Mutating a minibinder against a gammaproteobacterial AAA family ATPase

Target, an AAA family ATPase from Gammaproteobacteria (possibly a single domain of it): MKTRIYEIGVIDKLGNKHPVKFKEGLNVITGKSSTGKSALIEIFDYCFGSSENTIPKGVITISAAIYYVALAVNGQDMIIARDPNLNKKAFFRRVDKFDSNDIQPNYFESNYFRNLDEFKKHLTSFFLDIYVY

Starting binder, 94 residues: MSKLRAIKLIFKISPELESRVVEVADKYFGDNPDVHVFPLGNGNFDVLLYSEDAYEAVVKLLSERFGVDLDSMKVLYPNGTLKTVSEDIAAKLN

Folding the sequences together gives this model.
């Protein structure tokens, strides 16, 4: 059973969305690792509930309002996210089918933010089989 | 272990009732450490349940107060077993 990433991105404080979209199958990110690849990895880690924001400051990330990851786990589409101003909480919504057009500032309603401990418990409940080894 | 004995209850309700479910669940289980209710948008819910009593109480509330069919609720056990609540109840009556 597989995890698939649809999109990793940033919504800035002006409401502009900056996605990096992924295709099914092999995705190769080439080029200098310090310019873009490092930021994607750090956004991914932060959205998965890291307590520390280690995302490099850049033109887009300096004014980030939301960092998000859209993914599928075992066929279940979901959006996880972080608000850098809410450093003790993380966002989780499950969706029937991911649609990138739904990722707008008003999508990230406060009701779907939970403290990191609750968020991690919930997220882990989707990955029970991958703990086996 | 007590940690991962969490049973995950999965159900969907009409989207317009999502807030009402959150409100009622908070009233009945807000102080209960064995019940963690996660609204997921569009009426979708996950509930993490850390005891059999919590599982039974939440199922009862959803069935009686909100009319959620036992066949429409799924329960996921830590070992990966997935059943409808109806199937799970039937298995326990023997």
């Amino acid at each position: 059973m597989k995890t698939r990433i649809y999109e990793i991105g940033v919504i800035d404080k002006l409401g502009n969305k900056h996605p990096v979209k992924f295709k099914e199958g092999l995705n190769v990110i080439t080029g200098k690792s310090s310019t873009g690849k490092s930021a994607l990895i750090e956004i991914f880690d932060y959205c998965f509930g890291s307590s520390e924001n280690t995302i490099p400051k850049g033109v887009i990330t300096i004014s980030a309002a939301i960092y998000y990851v859209a993914l599928a786990v075992n066929g279940q589409d979901m959006i996880i996210a972080r608000d850098p101003n809410l450093n003790k909480k993380a966002f989780f919504r499950r969706v029937d089918k991911f649609d990138s057009n739904d990722i707008q500032p008003n999508y990230f309603e406060s009701n779907y933010f939970r403290n990191l401990d609750e968020f991690k418990k919930h997220l882990t409940s989707f990955f029970l089989d991958i703990y086996v080894y | 272990m007590s940690k991962l004995r969490a049973i995950k209850l999965i159900f969907k309700i009409s989207p317009e009732l999502e807030s009402r479910v959150v409100e009622v669940a908070d009233k009945y289980f807000g102080d209960n450490p064995d019940v963690h209710v996660f609204p997921l948008g569009n009426g979708n819910f996950d509930v993490l349940l850390y005891s059999e009593d919590a599982y039974e109480a939440v199922v009862k509330l959803l069935s009686e107060r909100f009319g959620v069919d036992l066949d429409s609720m799924k329960v996921l056990y830590p070992n990966g077993t997935l059943k409808t609540v109806s199937e799970d109840i039937a298995a326990k009556l023997n």

The target site considered here combined strand residues F92, R93, R94 and R114 with helical residues N111, Y112, E118, F119, K121, H122, S125, F126 and Y131. All structures and outcomes below were computed, and none was measured in an assay. The starting binder could not be placed reliably on the target. Mutations always refer to the binder, and each mutant was made from, and compared with, the best design so far.

1. K8G/F11M/Y50H ranked worse. It removed a charge and an aromatic ring from the first strand and swapped a loop tyrosine for histidine. Glycine generally weakens strands, but neither design docked convincingly, so contacts could not explain the drop. The starting sequence was kept.

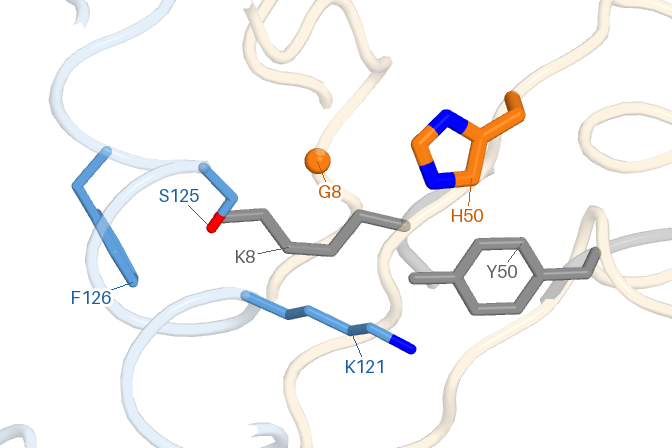
K8G and Y50H with target K121, S125 and F126; in the close-ups, old side chains are gray, new ones orange and target residues blue. Only one of the repeated predictions is pictured each time, with dashes for its possible hydrogen bonds; only those that persist from model to model count as bonds in the text.

2. With L40F/N44K/D46G/Y50R, computed binding went down. The second strand received an aromatic ring, while changes in the third strand and at loop position 50 made the binder more positive. There was still no trustworthy binding mode to interpret, and the mutant was dropped.

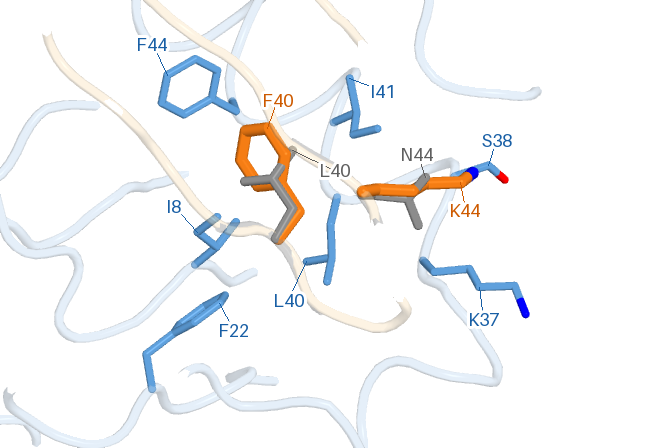
L40F and N44K, with the old binder laid onto the new pose, alongside target I8, F22, K37, S38, L40, I41 and F44.

3. E18H/L40M/D46E was expected to reduce affinity. It replaced an acid in the first helix and made fairly conservative swaps in the second and third strands. The binder's placement remained uncertain, leaving the cause unknown and the starting design in the lead.

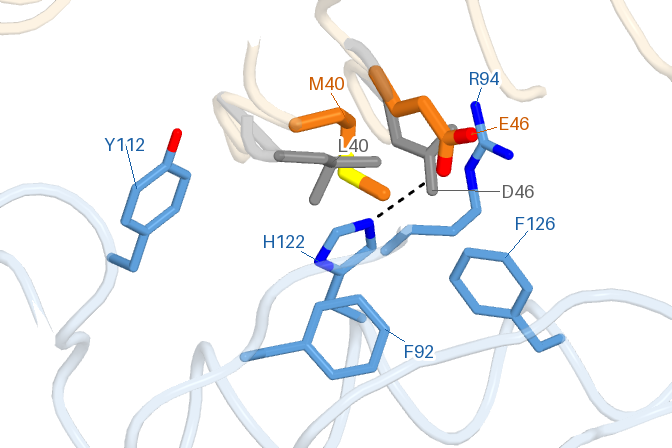
L40M and D46E with target F92, R94, Y112, H122 and F126.

4. K3S/S19R/A25G/N32D ranked better and became the best design so far. A credible complex now appeared, in which R19, on the first helix, formed a salt bridge with target E109 and rested against target N111. Loop residues S3 and D32 and helical G25 made no lasting contact with the target. The arginine was the most visible change, but four mutations arrived together, so none could be credited alone.

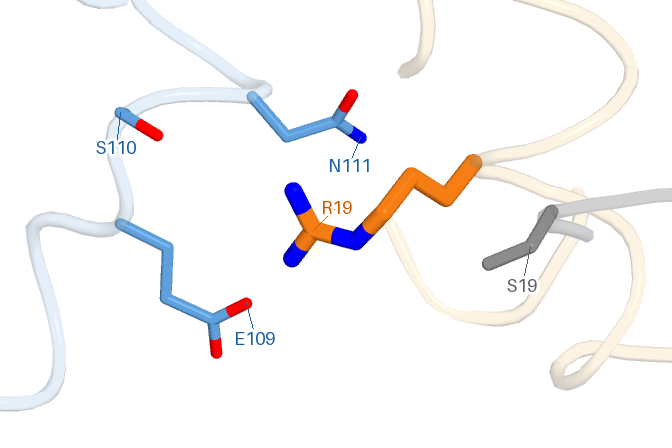
S19R with target E109, S110 and N111.

5. Predicted affinity decreased sharply with E18D/L40A/N44G, which was discarded. Before the change, binder E18 had hydrogen-bonded to and lain against target Y112. L40 had packed against target F92 and R94 while sharing a backbone hydrogen bond with R94, and N44 had only grazed R94. With all three side chains shortened, the defined binding mode disappeared. Aspartate may have lacked the reach for Y112, and alanine the bulk to cover F92, though the effects were not separated.

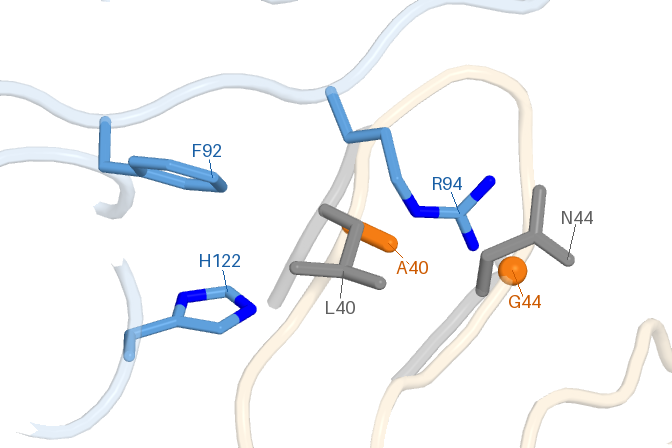
L40A and N44G with target F92, R94 and H122.

6. R19S/N44Q/V47I sent computed binding up by a large margin and was carried forward. Restoring serine gave up the salt bridge to target E109 and left only a light touch on N111, so that bridge was evidently dispensable. In the third strand, Q44 lost the asparagine's slight contact with target R94, and I47, like the valine, made no steady contact. The gains came elsewhere: binder P39 settled against target R114, and Y50 hydrogen-bonded to target E118. The binder may have seated itself better overall, but which mutation was responsible was unclear.

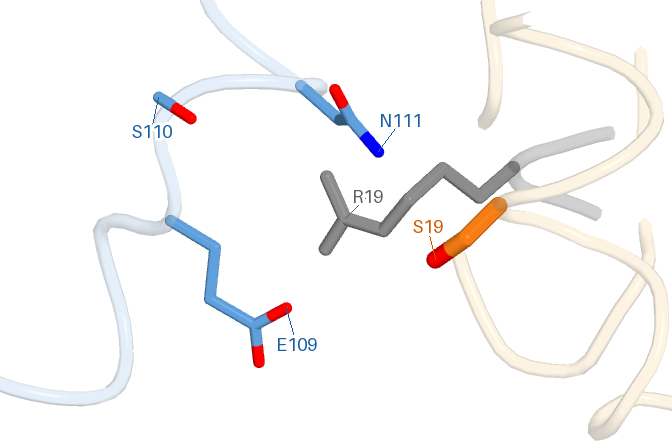
R19S with target E109, S110 and N111.

7. F38D ranked far worse and was rejected. From the second strand, the phenylalanine had packed against target R114, E118, F119 and H122; with aspartate, no reliable complex was found. A broad ring suits a patch made of aromatic faces and the carbon stems of charged side chains. A short acid probably left that patch uncovered and put a negative charge close to E118.

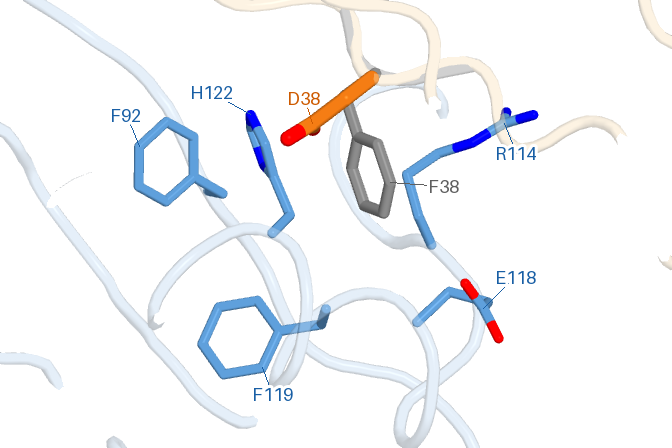
F38D, laid onto the earlier design's pose, with target F92, R114, E118, F119 and H122.

8. P78V was expected to reduce affinity greatly, and the proline stayed. This loop residue had made no steady target contact, whereas valine packed against target S125 and L128. The binder shifted, gaining contacts from K8 to target S125 and from H36 to target E118. However, V22 left target N111, D26 lost its salt bridge to target R114, and F38 came away from target F119. The new contacts apparently did not make up for those lost, and proline's rigidity may have helped maintain the earlier fit.

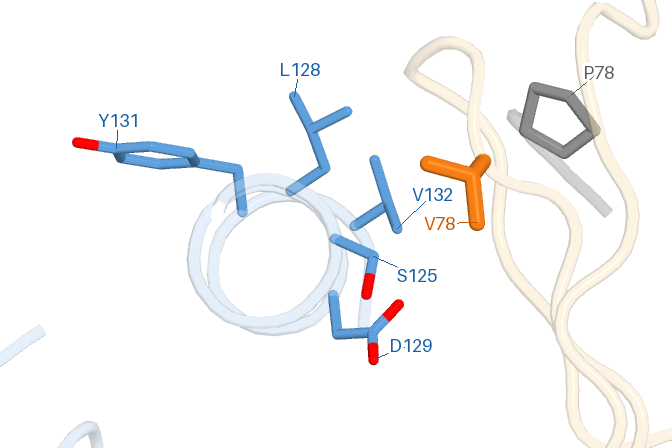
P78V with target S125, L128, D129, Y131 and V132.

9. Y50R left predicted affinity about the same, so tyrosine was retained. Its hydrogen bond to target E118 became a salt bridge, but the arginine also lay against target K121, bringing like charges together. With an acid and a base adjacent on the target, attraction and repulsion plausibly cancelled.

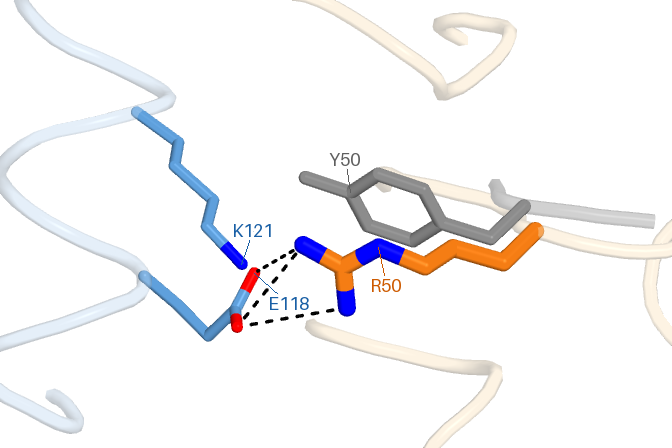
Y50R with target E118 and K121.

10. Computed binding went down steeply for S19N/V37W/L40D, which was not kept. N19 turned a glancing contact with target N111 into a hydrogen bond, and W37 preserved the valine's backbone hydrogen bond to target R114. D40 kept the backbone bond and packing with target R94 and added a salt bridge to it, but lost the leucine's contact with target F92. The binder moved, and P39 separated from R114. As in mutant 5, losing nonpolar cover over F92 was a plausible cost, although the bulky tryptophan or the asparagine could also have contributed.

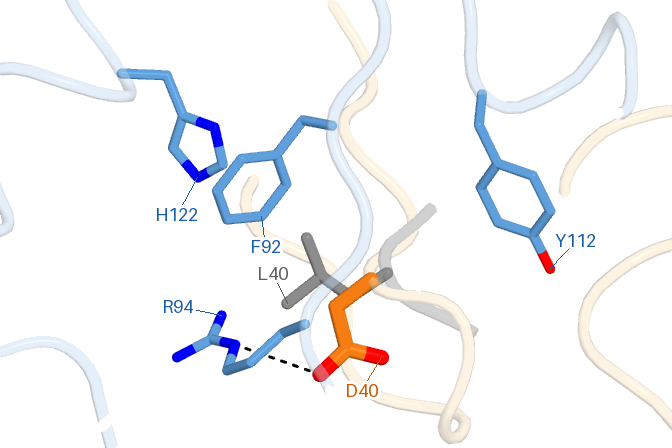
L40D with target F92, R94, Y112 and H122.

11. E18P/L48F/Y50E/P78K ranked far worse and was set aside. Binder E18 had bonded to target Y112, L48 had packed on target H122, and Y50 had bonded to target E118, while P78 had no steady partner. The mutant no longer docked dependably. Proline could have distorted the first helix, phenylalanine could have crowded H122, and glutamate could have repelled E118, but no single cause was isolated.

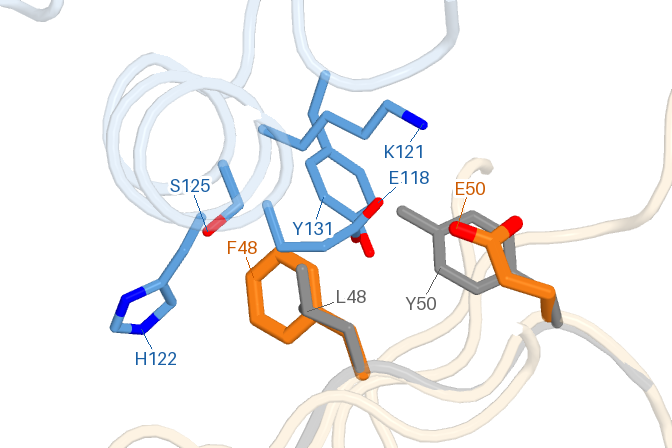
L48F and Y50E, laid onto the earlier design's pose, with target E118, K121, H122, S125 and Y131.

12. With F38L, predicted affinity decreased heavily, and F38 stayed. Leucine kept the position hydrophobic, yet the ring's packing against target R114, E118, F119 and H122 gave way to an unresolved complex. Together with F38D, this suggested that the patch needed the size and flat shape of an aromatic ring as well as nonpolar character.

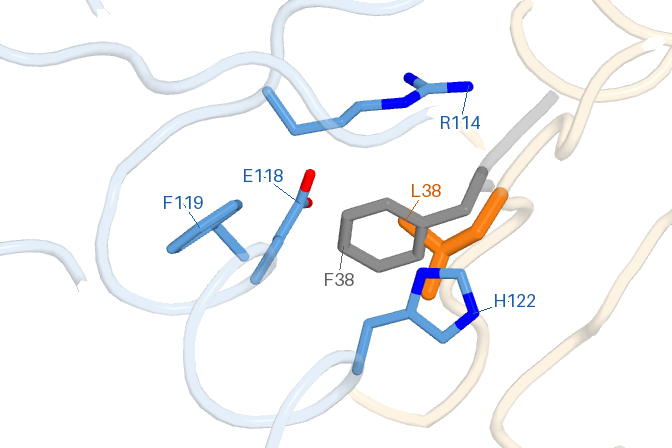
F38L with target R114, E118, F119 and H122.

13. I13V was expected to enhance affinity and became the best design so far. Neither residue at this loop position made steady contact with the target, so the interface offered no explanation. Removing a methyl group may have subtly adjusted the binder's own packing.

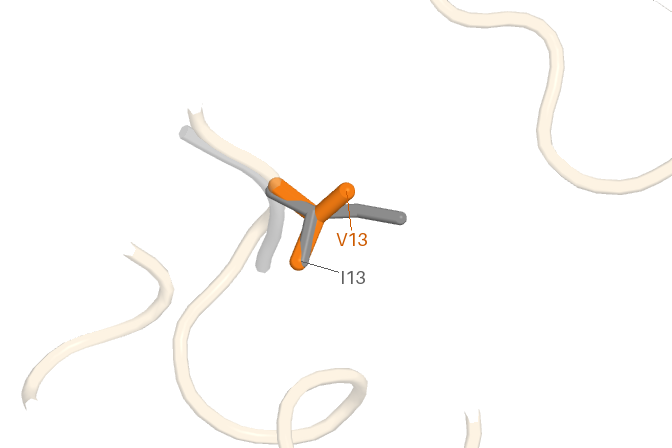
I13V, with no target residue close enough to be drawn.

14. I10L/Q44H/Y77W ranked far worse and was dropped. I10 and Y77, in the first and fourth strands, had no persistent target contacts, and Q44 by now just brushed target R94. The loss of a well-defined complex was therefore hard to trace to the interface, and may have reflected disturbed packing within the binder's sheet.

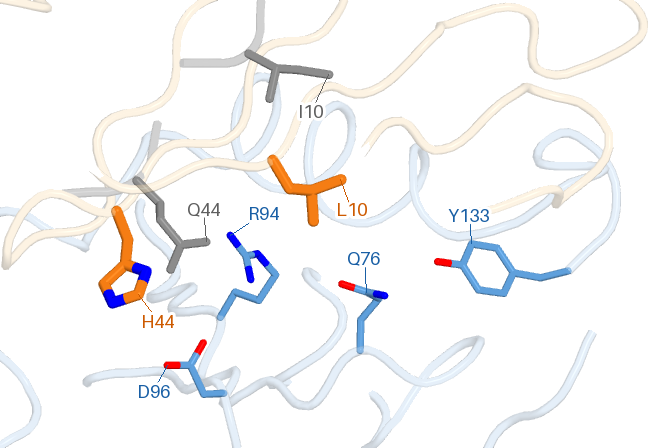
Q44H and I10L with target Q76, R94, D96 and Y133.

15. L48E drove computed binding far down, so leucine was kept. From the third strand it had packed against target H122, and with glutamate the binder had no dependable placement. The acid probably made a poor cover for the histidine ring and may also have been repelled by target E118.

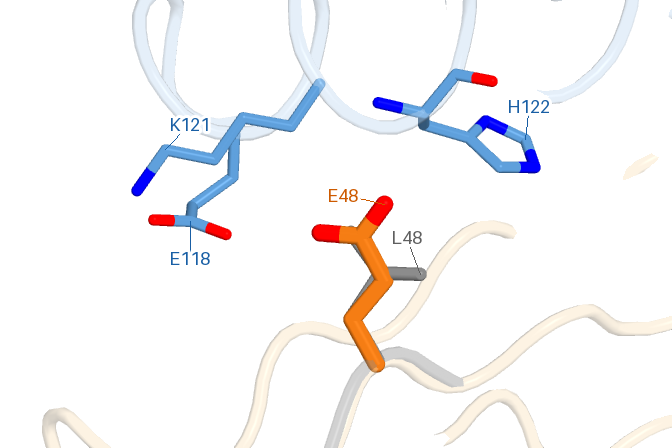
L48E, laid onto the earlier design's pose, with target E118, K121 and H122.

16. Predicted affinity decreased greatly with I10P/R20K/P78D, which was rejected. Binder I10 and helical R20 had no steady target partners, and P78 only skimmed target Y131, yet the complex became uncertain. Proline in a strand removes a backbone hydrogen-bond donor and may have damaged the fold. Replacing P78, costly on its own in mutant 8, could also have mattered.

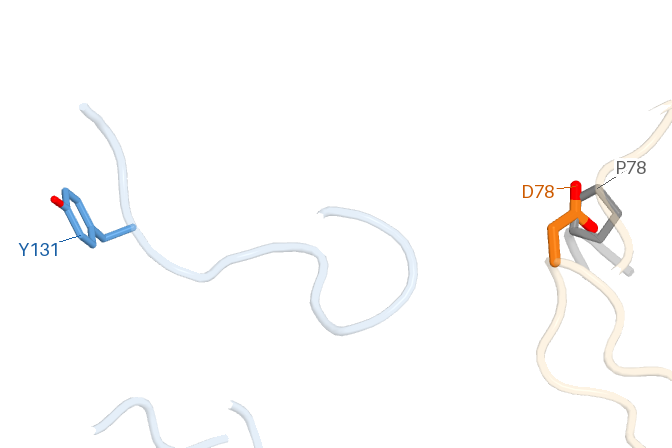
P78D with target Y131.

The best design overall was mutant 13, carrying K3S/I13V/A25G/N32D/N44Q/V47I. It ranked far better than the start and had a confidently predicted interface, although none of its mutated residues was a main contact.

Final sequence: MSSLRAIKLIFKVSPELESRVVEVGDKYFGDDPDVHVFPLGNGQFDILLYSEDAYEAVVKLLSERFGVDLDSMKVLYPNGTLKTVSEDIAAKLN

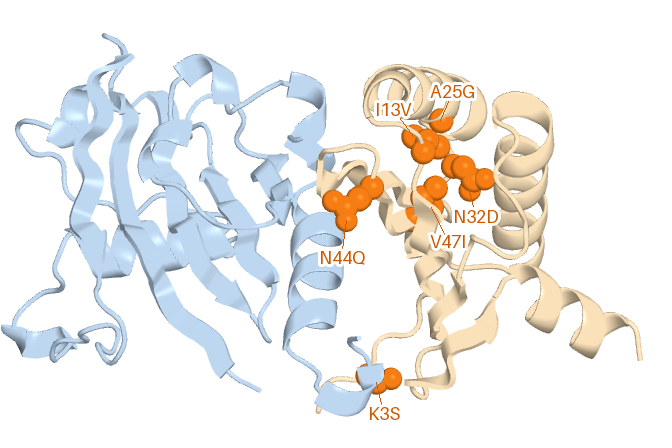
The whole final complex, with the target pale blue, the binder pale orange and side chains differing from the start as orange spheres.

The predictions favored an interface built around the binder's second strand. The clearest requirement was an aromatic ring at F38, covering target R114, E118, F119 and H122. Beside it, V37 made a backbone hydrogen bond to target R114, P39 packed on Y112 and R114, and H36 lay against E118. L40 paired with the backbone of target R94 and covered F92, where a sizeable nonpolar side chain appeared preferable. In the third strand, nonpolar L48 packed on target H122, which also hydrogen-bonded to binder D46.

Around this core, the modelled interface used binder E18 to hydrogen-bond with target Y112, V22 to pack on N111, acidic D26 to pair with R114, and K8 to bond with S125. Position 50 suited a hydrogen-bond donor for target E118, with tyrosine and arginine ranking alike. The predictions argued against acids at 38 and 48, leucine at 38 and valine at 78, and less directly against small or charged residues at 40 and prolines in the first helix or strand. Extra salt bridges were no guarantee of better computed binding, and keeping the central packing intact seemed to matter more.